# Fitting a minibinder to a bacterial DUF4440 protein

The surface covered by this binder spans a helix, several strands and nearby loops of a bacterial DUF4440 domain-containing protein. It mixes exposed hydrophobic side chains with acidic ones and extends to a tail ending in lysines. Every structure and binding outcome described here is a computed prediction, and none comes from an experiment.

Target sequence: MSKNFNTFFTLCLISLFIISCETNTTFDIERARSDIDKQNKKYMEFYNGGDAFGVASLHTDDAIVMPPNIDLIKGKTAIEKVISDEISAGATDLVFTTLDMYGSEDYVTEVGRYSLNVKDNGEIIMNDSGKYVVLWKHISKNNWLMKADIWNSDLPIKK

Starting binder, 84 residues: SIGTLRTAARQAMILFRLFKIGFGRQILTVMRELAEAALAAAERDPDPLAPRYAELFRRLIDAVDRDDEAAMQRVMDDFERLNR

The two are predicted to dock like this:
Amino acid sequence: MSKNFNTFFTLCLISLFIISCETNTTFDIERARSDIDKQNKKYMEFYNGGDAFGVASLHTDDAIVMPPNIDLIKGKTAIEKVISDEISAGATDLVFTTLDMYGSEDYVTEVGRYSLNVKDNGEIIMNDSGKYVVLWKHISKNNWLMKADIWNSDLPIKK
Amino acid sequence: SIGTLRTAARQAMILFRLFKIGFGRQILTVMRELAEAALAAAERDPDPLAPRYAELFRRLIDAVDRDDEAAMQRVMDDFERLNR
């Protein structure tokens, strides 16, 4: 009686742990990808529509952007100003192409490519393309914001 | 035409501004190529102001080749004055 009772109790506890682990450890990367894809679409729409405030709103309050060859830029207000300066200089036609995403419920790392044009009175004076890594922070349900962004161009640097 | 030279000067100023706000050093390569083309055009242009544009584009090419950002900025200031 004691031995059979202990065996049954042990099997129940093991089953509970197995069930609990499976339900508590599953992360749905495809749902996160879908939600982040929507944020990337908003980014492109805001940028290409000239809305620097909209672009900045896709960042956390403490976000860091790391452009090449200058110091990092921290916070929504500084990010908005840089985006506004880019747009007013003629940067437009921004396109992102996501290559891959990795992460967890709290943070997703995105690797991707970008391209854009610089225009002066409708004339393309430069086409740029490159690659980026973005750290996305999960804020709530479907809401992801950019916490860190590093990027650089693929164009050659003349020696 | 002189209008072409004024446009090239404006476009050089645009590219330099983008470099300063973090588009990266590859911008300087594009700007140098624009300056080379504009210098060649200025050397063929009969307008009395074309020699002044040619001098500024030569200075810009030299500044890029020396990686002298302060000299690049001085050329931009001179383009702005000349384009008025």
């Amino acid at each position: 009686m004691s031995k059979n009772f202990n065996t049954f109790f042990t099997l129940c506890l093991i089953s509970l742990f197995i069930i609990s682990c499976e339900t508590n450890t599953t992360f749905d990367i495809e749902r996160a990808r879908s939600d982040i894809d929507k944020q990337n679409k908003k980014y492109m729409e805001f940028y290409n529509g000239g809305d620097a405030f909209g672009v900045a709103s896709l960042h956390t309050d403490d976000a860091i952007v790391m452009p090449p060859n200058i110091d990092l830029i921290k916070g929504k207000t500084a990010i908005e100003k840089v985006i506004s300066d880019e747009i007013s200089a003629g940067a437009t036609d921004l396109v992102f192409t996501t290559l891959d995403m990795y992460g967890s419920e709290d943070y997703v790392t995105e690797v991707g490519r970008y391209s854009l044009n610089v225009k002066d009175n409708g004339e393309i004076i430069m086409n740029d393309s490159g690659k980026y890594v973005v750290l996305w922070k999960h804020i709530s349900k479907n809401n992801w914001l950019m916490k860190a962004d590093i990027w650089n161009s693929d164009l050659p640097i003349k020696k | 035409s002189i209008g072409t030279l004024r446009t090239a000067a404006r476009q050089a100023m645009i590219l330099f501004r983008l470099f300063k706000i973090g588009f990266g050093r590859q911008i300087l390569t594009v700007m140098r190529e624009l300056a080379e083309a504009a210098l060649a055009a200025a050397e063929r242009d009969p307008d009395p102001l074309a020699p002044r544009y040619a001098e500024l584009f030569r200075r810009l090419i030299d500044a890029v080749d020396r990686d002298d950002e302060a000299a690049m900025q001085r050329v931009m200031d001179d383009f702005e004055r000349l384009n008025r």

The binder's first helix lays Ile14, Leu15 and Leu18 against the target, while its Arg10 pairs with target Asp120. A loop carrying binder Ile21, Gly22 and Phe23 passes target Glu86, and the second helix runs by target Met126 and the tail. Each trial applies its mutations to the running best.

## Trial 1: G22M

What happens when the binder's loop glycine becomes methionine? G22M is predicted to weaken binding greatly. Gly22 only grazes target Pro67, Pro68, Ile70 and Trp151, and the methionine settles against target Glu86 instead. Binder Phe23 shifts off Glu86, and binder Gln26 loses its hydrogen bond to target Ser153. In this design, the added bulk seems to disturb its neighbours.

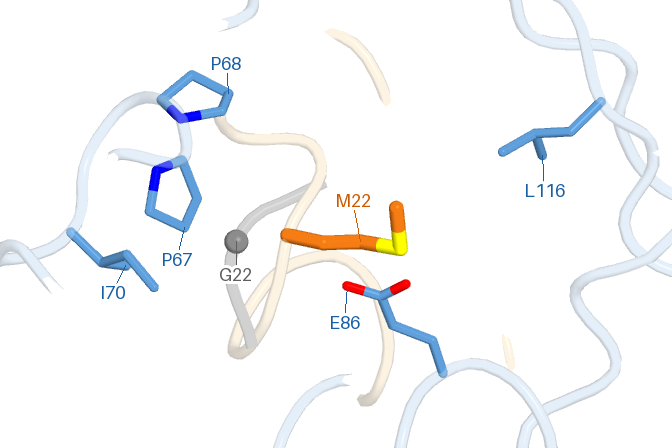
G22M, with the old residue in gray, the new side chain in orange, and target Pro67, Pro68, Ile70, Glu86 and Leu116 in blue. Only one of the repeated predictions is pictured each time, with dashes for its possible hydrogen bonds; the discussion ignores those that don't recur across predictions.

## Trial 2: G22M and T29H

How does G22M fare alongside T29H in the second helix? The pair brings a large predicted loss. Met22 now reaches target Trp151 as well as Glu86, but binder Gln26 again loses its bond to target Ser153. His29 rests on target Pro156, giving up the threonine's hydrogen bond to the backbone of target Lys158. Either mutation could contribute.

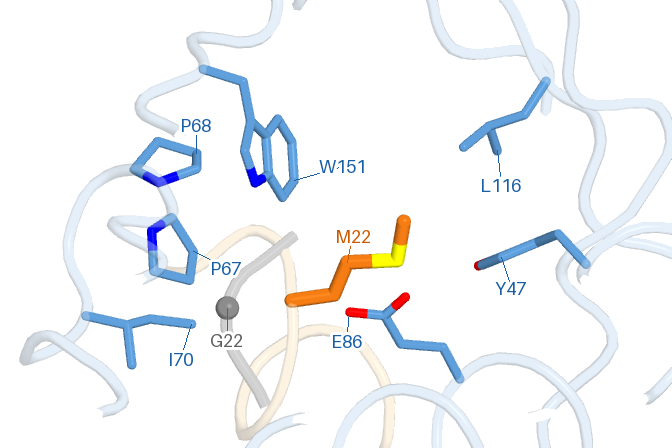
G22M beside target Tyr47, Pro67, Ile70, Glu86 and Trp151.

## Trial 3: I21L

Does it matter where a loop side chain branches? I21L is predicted to strengthen binding, and it enters the running best. Leucine lies against target Asp85 and Glu86 just as isoleucine does, while binder Leu18 gains contact with Glu86. Moving the branch away from the backbone may let this corner sit more comfortably on the target helix.

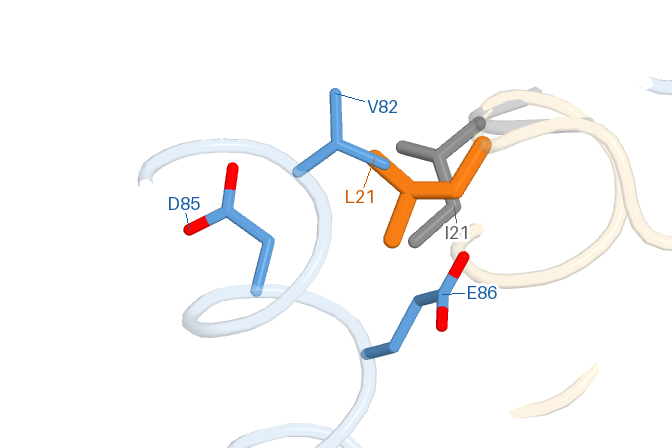
I21L with target Val82, Asp85 and Glu86.

## Trial 4: G22M and L34R

With Leu21 in place, what comes of G22M plus L34R in the second helix? The result is a predicted gain, and both mutations carry forward. Met22 now nestles among target Pro67, Ile73, Val82, Ile83, Glu86 and Trp151, a mostly hydrophobic pocket suited to a flexible, nonpolar chain. Where Leu34 has no lasting contact, Arg34 forms a salt bridge with target Glu123 and leans on Ile125.

The same methionine fails to seat this way in the earlier trials, so its fit apparently depends on the surrounding sequence. The credit cannot be divided between pocket and salt bridge.

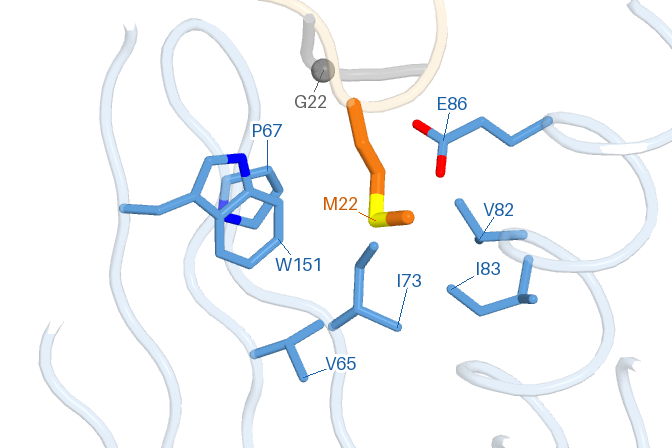
G22M among target Pro67, Ile73, Val82, Ile83, Glu86 and Trp151.

## Trial 5: I2L and T29H

What if I2L, at the start of the first helix, accompanies T29H? Together they are predicted to be strongly deleterious. Binder position 2 has no stable target contact with either residue. His29 touches target Pro156 and Lys159 but forfeits the hydrogen bond to the Lys158 backbone, and binder Met22 slips from target Pro67 and Ile73. That makes histidine the likelier cause, though it is not tested alone.

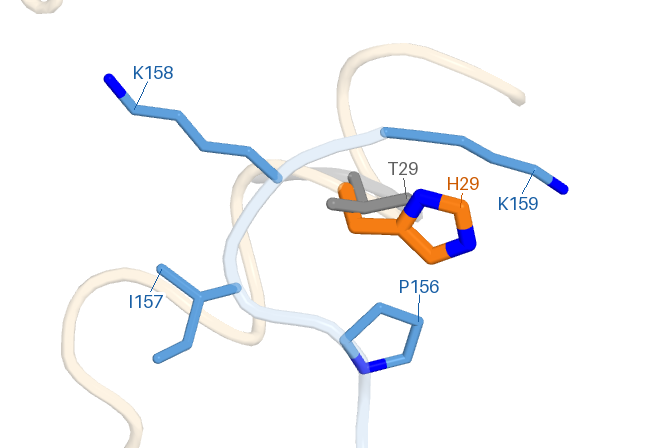
T29H next to target Pro156, Ile157, Lys158 and Lys159.

## Trial 6: Q26R and I27A

How do Q26R and I27A, neighbours in the second helix, affect the design? They are predicted to be beneficial and join the running best. Gln26 hydrogen-bonds to the backbone of target Leu155. The longer arginine instead bonds to the backbones of target Asn127 and Pro156 and to the Asn127 side chain, while lying against acidic Asp128. Ala27 keeps the contact with target Met126 despite its smaller size. The gain could reflect the new polar network, reduced crowding, or both.

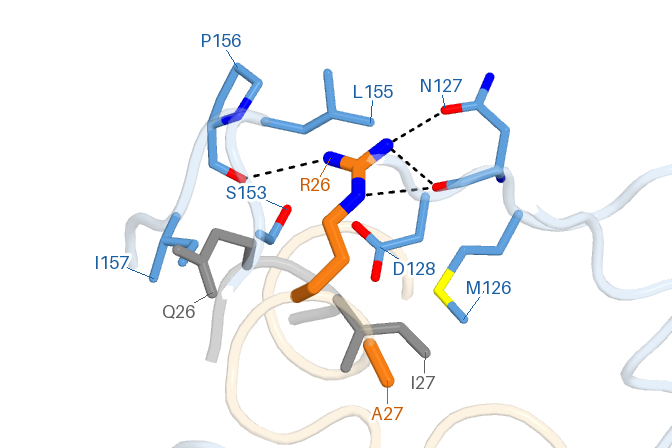
Q26R and I27A with target Met126, Asn127, Asp128, Leu155 and Pro156.

## Trial 7: I14Y and L18V

What does reshaping the first helix with I14Y and L18V do? Predicted binding weakens sharply. In the running best, Ile14 meets target Ala89, Asp120 and Ile125, and Leu18 meets target Glu86, Ala89 and Val118. The mutant cannot be placed reliably on the target, so its contacts are unknown. Tyrosine may be too bulky here, or valine too short.

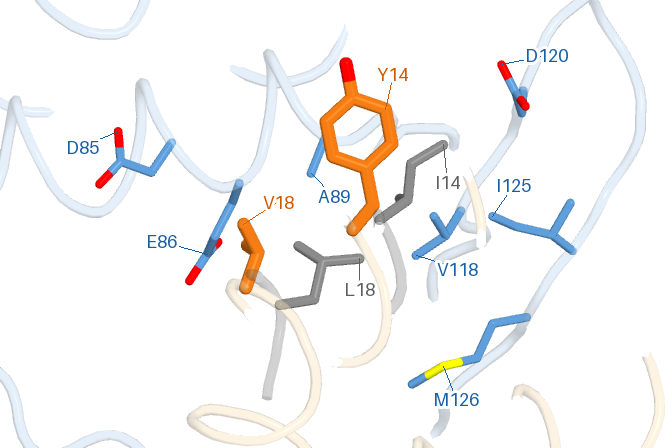
I14Y and L18V with target Glu86, Ala89, Val118, Asp120 and Ile125.

## Trial 8: L21F

How does an aromatic ring do at binder position 21? L21F produces a large predicted loss. Leucine contacts target Asp85 and Glu86, whereas phenylalanine retains only Asp85. The rigid ring may fit the helix surface poorly, although so modest a contact change does not fully explain the drop.

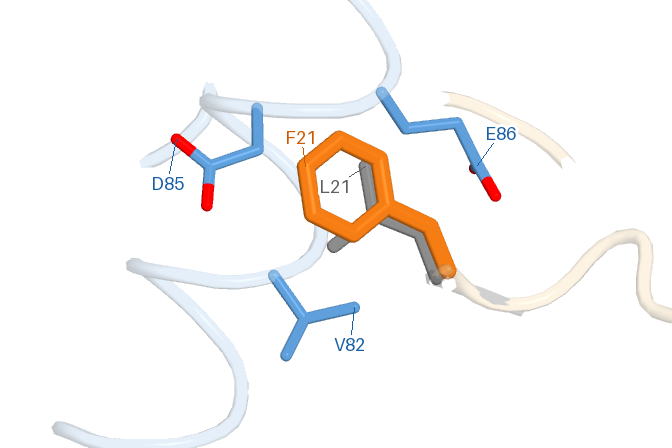
L21F beside target Val82, Asp85 and Glu86.

## Trial 9: R26Q and R32Y

What follows when R26Q restores glutamine and R32Y adds a tyrosine farther along the second helix? The combination is predicted to be neutral, leaving the running best unchanged. Gln26 trades the arginine's hydrogen bonds for bonding to the backbone of target Leu155, and Tyr32 lets go of target Lys159. Glutamine thus looks like a workable alternative, which hints that Ala27 matters to the gain in trial 6.

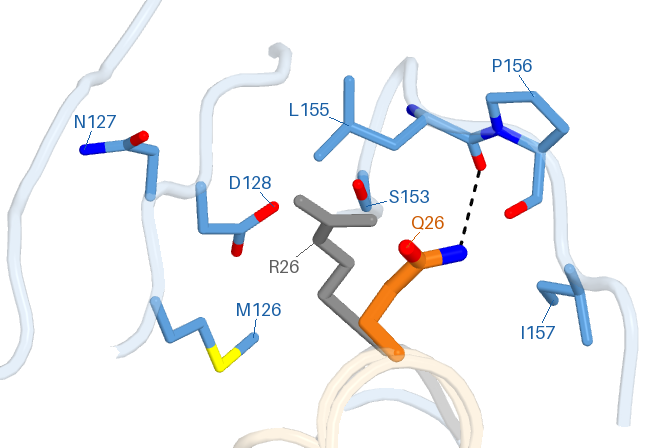
R26Q with target Asn127, Asp128, Ser153, Leu155 and Ile157.

## Trial 10: L18S and L21I

What is the effect of L18S in the first helix together with the loop reversion L21I? These mutations are predicted to weaken binding substantially. Leu18 covers target Glu86, Ala89 and Val118, but the small, polar serine only skims the latter two. Ile21 keeps the leucine's partners, while binder Met22 loses target Pro67 and Ile73. Lost hydrophobic coverage probably adds to the cost of undoing I21L.

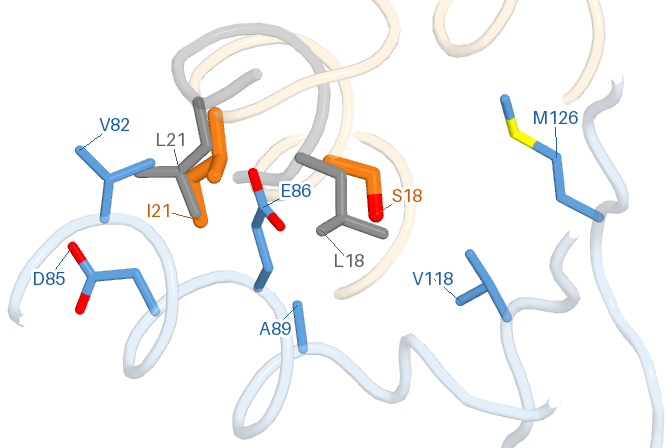
L21I and L18S near target Asp85, Glu86, Ala89 and Val118.

## Trial 11: K20A and R26K

Where do K20A, at the end of the first helix, and R26K leave the design? They give a large predicted loss. Binder position 20 only brushes target Ile70, before and after. Lys26 stays positive and touches target Met126 and Leu155, but makes none of the arginine's hydrogen bonds. Charge alone appears insufficient here, though K20A may share the blame.

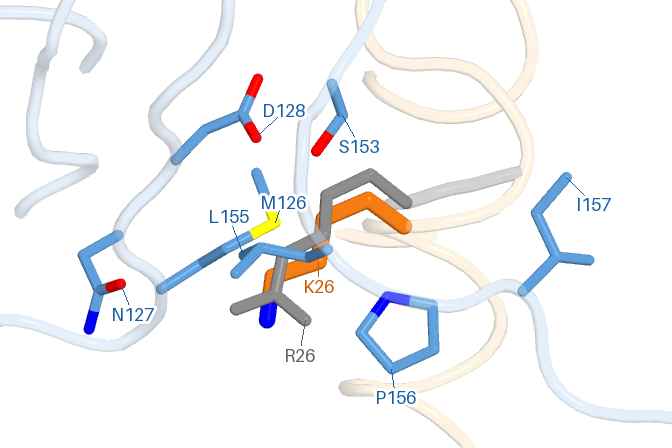
R26K with target Met126, Asn127, Asp128, Leu155 and Pro156.

## Trial 12: L21I and F23M

How does the loop respond to L21I with F23M? The pair is predicted to be deleterious. Ile21 exchanges target Glu86 for Val82. Met23 keeps the phenylalanine's contacts with target Glu86, Leu116 and Met126, and swaps Ala91 for Val118. Since leucine already outperforms isoleucine in trial 3, the loss need not come from Met23.

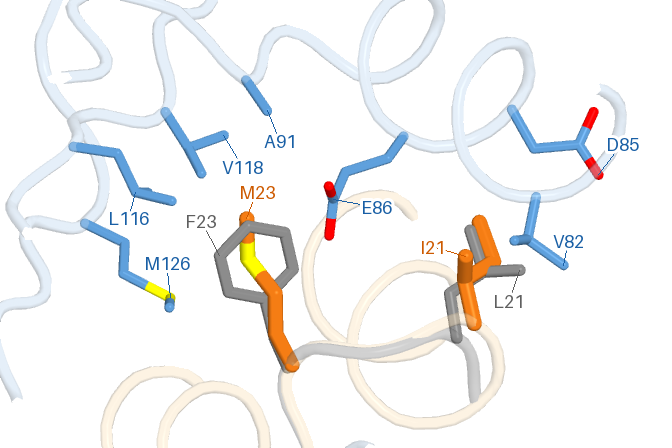
F23M and L21I amid target Val82, Glu86, Ala91, Leu116, Val118 and Met126.

## Trial 13: I14V and L21Y

What about I14V in the first helix and L21Y in the loop? Binding is predicted to weaken markedly. Tyr21 hydrogen-bonds to target Asp85 and reaches Val82, but leaves Glu86, as phenylalanine does. The shorter Val14 loses target Asp120, and binder Met22 loses target Ile73. The new hydrogen bond seemingly cannot offset the poorer packing.

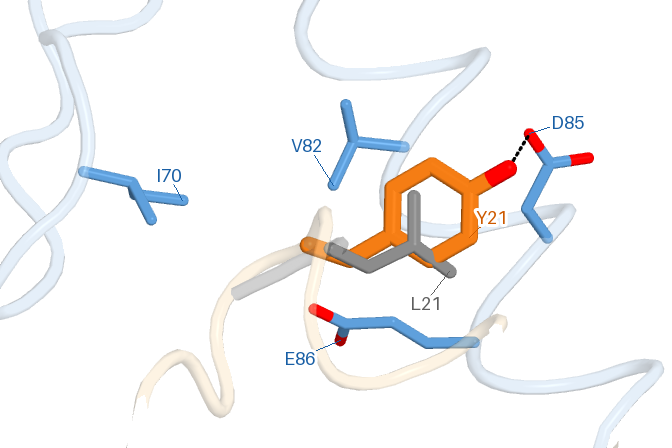
L21Y with target Ile70, Val82, Asp85 and Glu86.

## Trial 14: R10V and R26K

What happens when R10V and R26K replace an arginine in each interface helix? The predicted loss is large. Val10 cannot form the salt bridge to target Asp120, and Lys26 again lacks the hydrogen bonds to target Asn127 and Pro156. Binder Thr29 also loses its bond to target Lys158. With polar links gone from both helices, neither mutation can be singled out.

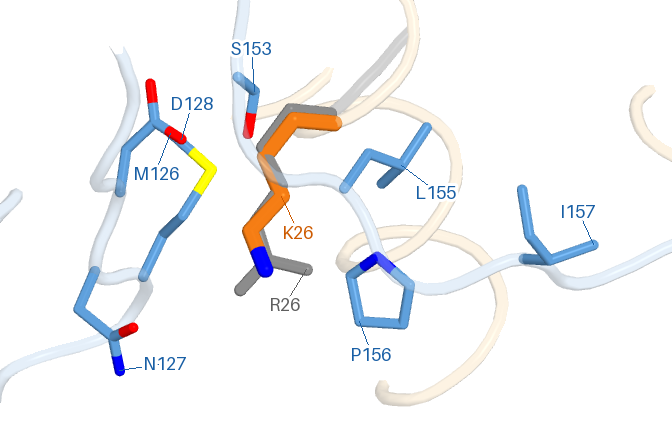
R26K beside target Met126, Asn127, Leu155 and Pro156.

## Trial 15: R32D

Does reversing a charge on the second helix make a difference? R32D is predicted to be neutral and is not kept. Arg32 rests against target Lys159, while aspartate forms a salt bridge with target Lys158. Such a pairing at the end of the target chain may gain little over contact with water.

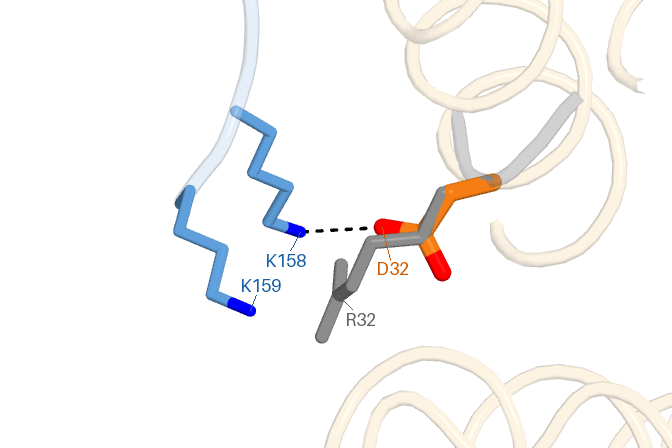
R32D with target Lys158 and Lys159.

## Trial 16: F19L and R26V

How do F19L in the first helix and R26V in the second perform? They are predicted to be highly deleterious. Binder position 19 stays peripheral, its faint contact moving from target Asn69 to Ile70. Val26 reaches only target Met126, and its side chain cannot hydrogen-bond. As with lysine, missing polar contacts are a plausible cause, though F19L could also matter.

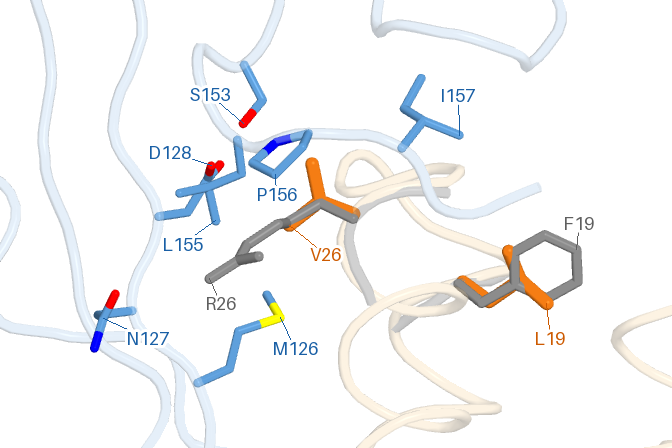
R26V and F19L with target Met126, Asn127, Asp128, Leu155 and Pro156.

## The best design: I21L, G22M, Q26R, I27A and L34R

The overall best is the design from trial 6. It is predicted to bind far more strongly than the starting binder, and its interface is modelled with confidence.

Final sequence: SIGTLRTAARQAMILFRLFKLMFGRRALTVMRERAEAALAAAERDPDPLAPRYAELFRRLIDAVDRDDEAAMQRVMDDFERLNR

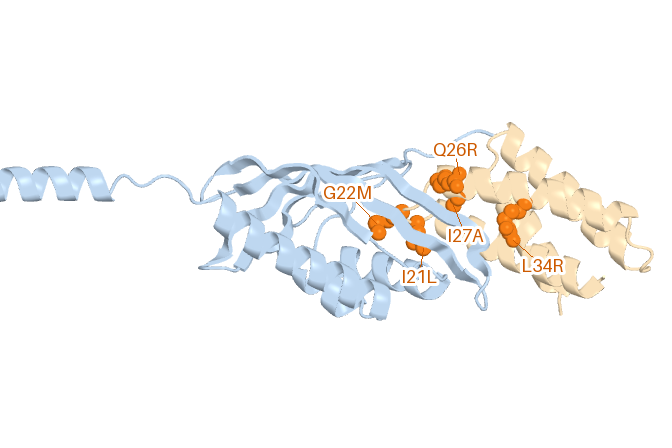
The whole final complex, with the target in pale blue, the binder in pale orange and the side chains that differ from the start as orange spheres.

## What this target wants from a binder

The predictions favor a closely fitted hydrophobic face, with binder Ile14, Leu15 and Leu18 covering the patch around target Ala89, Val118 and Ile125. In the binder's loop, they favor Leu21 against the target helix, Met22 in the pocket by target Ile83 and Trp151, and Phe23 near target Leu116. Methionine's fit is conditional: it first fills that pocket with Leu21 and Arg34 present.

Around this face, the favored design uses binder Arg10 and Arg34 to pair with target Asp120 and Glu123, and binder Thr29 to bond to the tail's backbone. Binder position 26 does best with arginine or glutamine, both of which hydrogen-bond to the target backbone. Alanine suffices at position 27, and position 32 tolerates varied chemistry.

The predictions disfavor aromatic rings or isoleucine at binder position 21. They also count against resizing Ile14, shortening Leu18, removing Arg10, and placing lysine or valine at 26 or histidine at 29, although these warnings rest on paired mutations.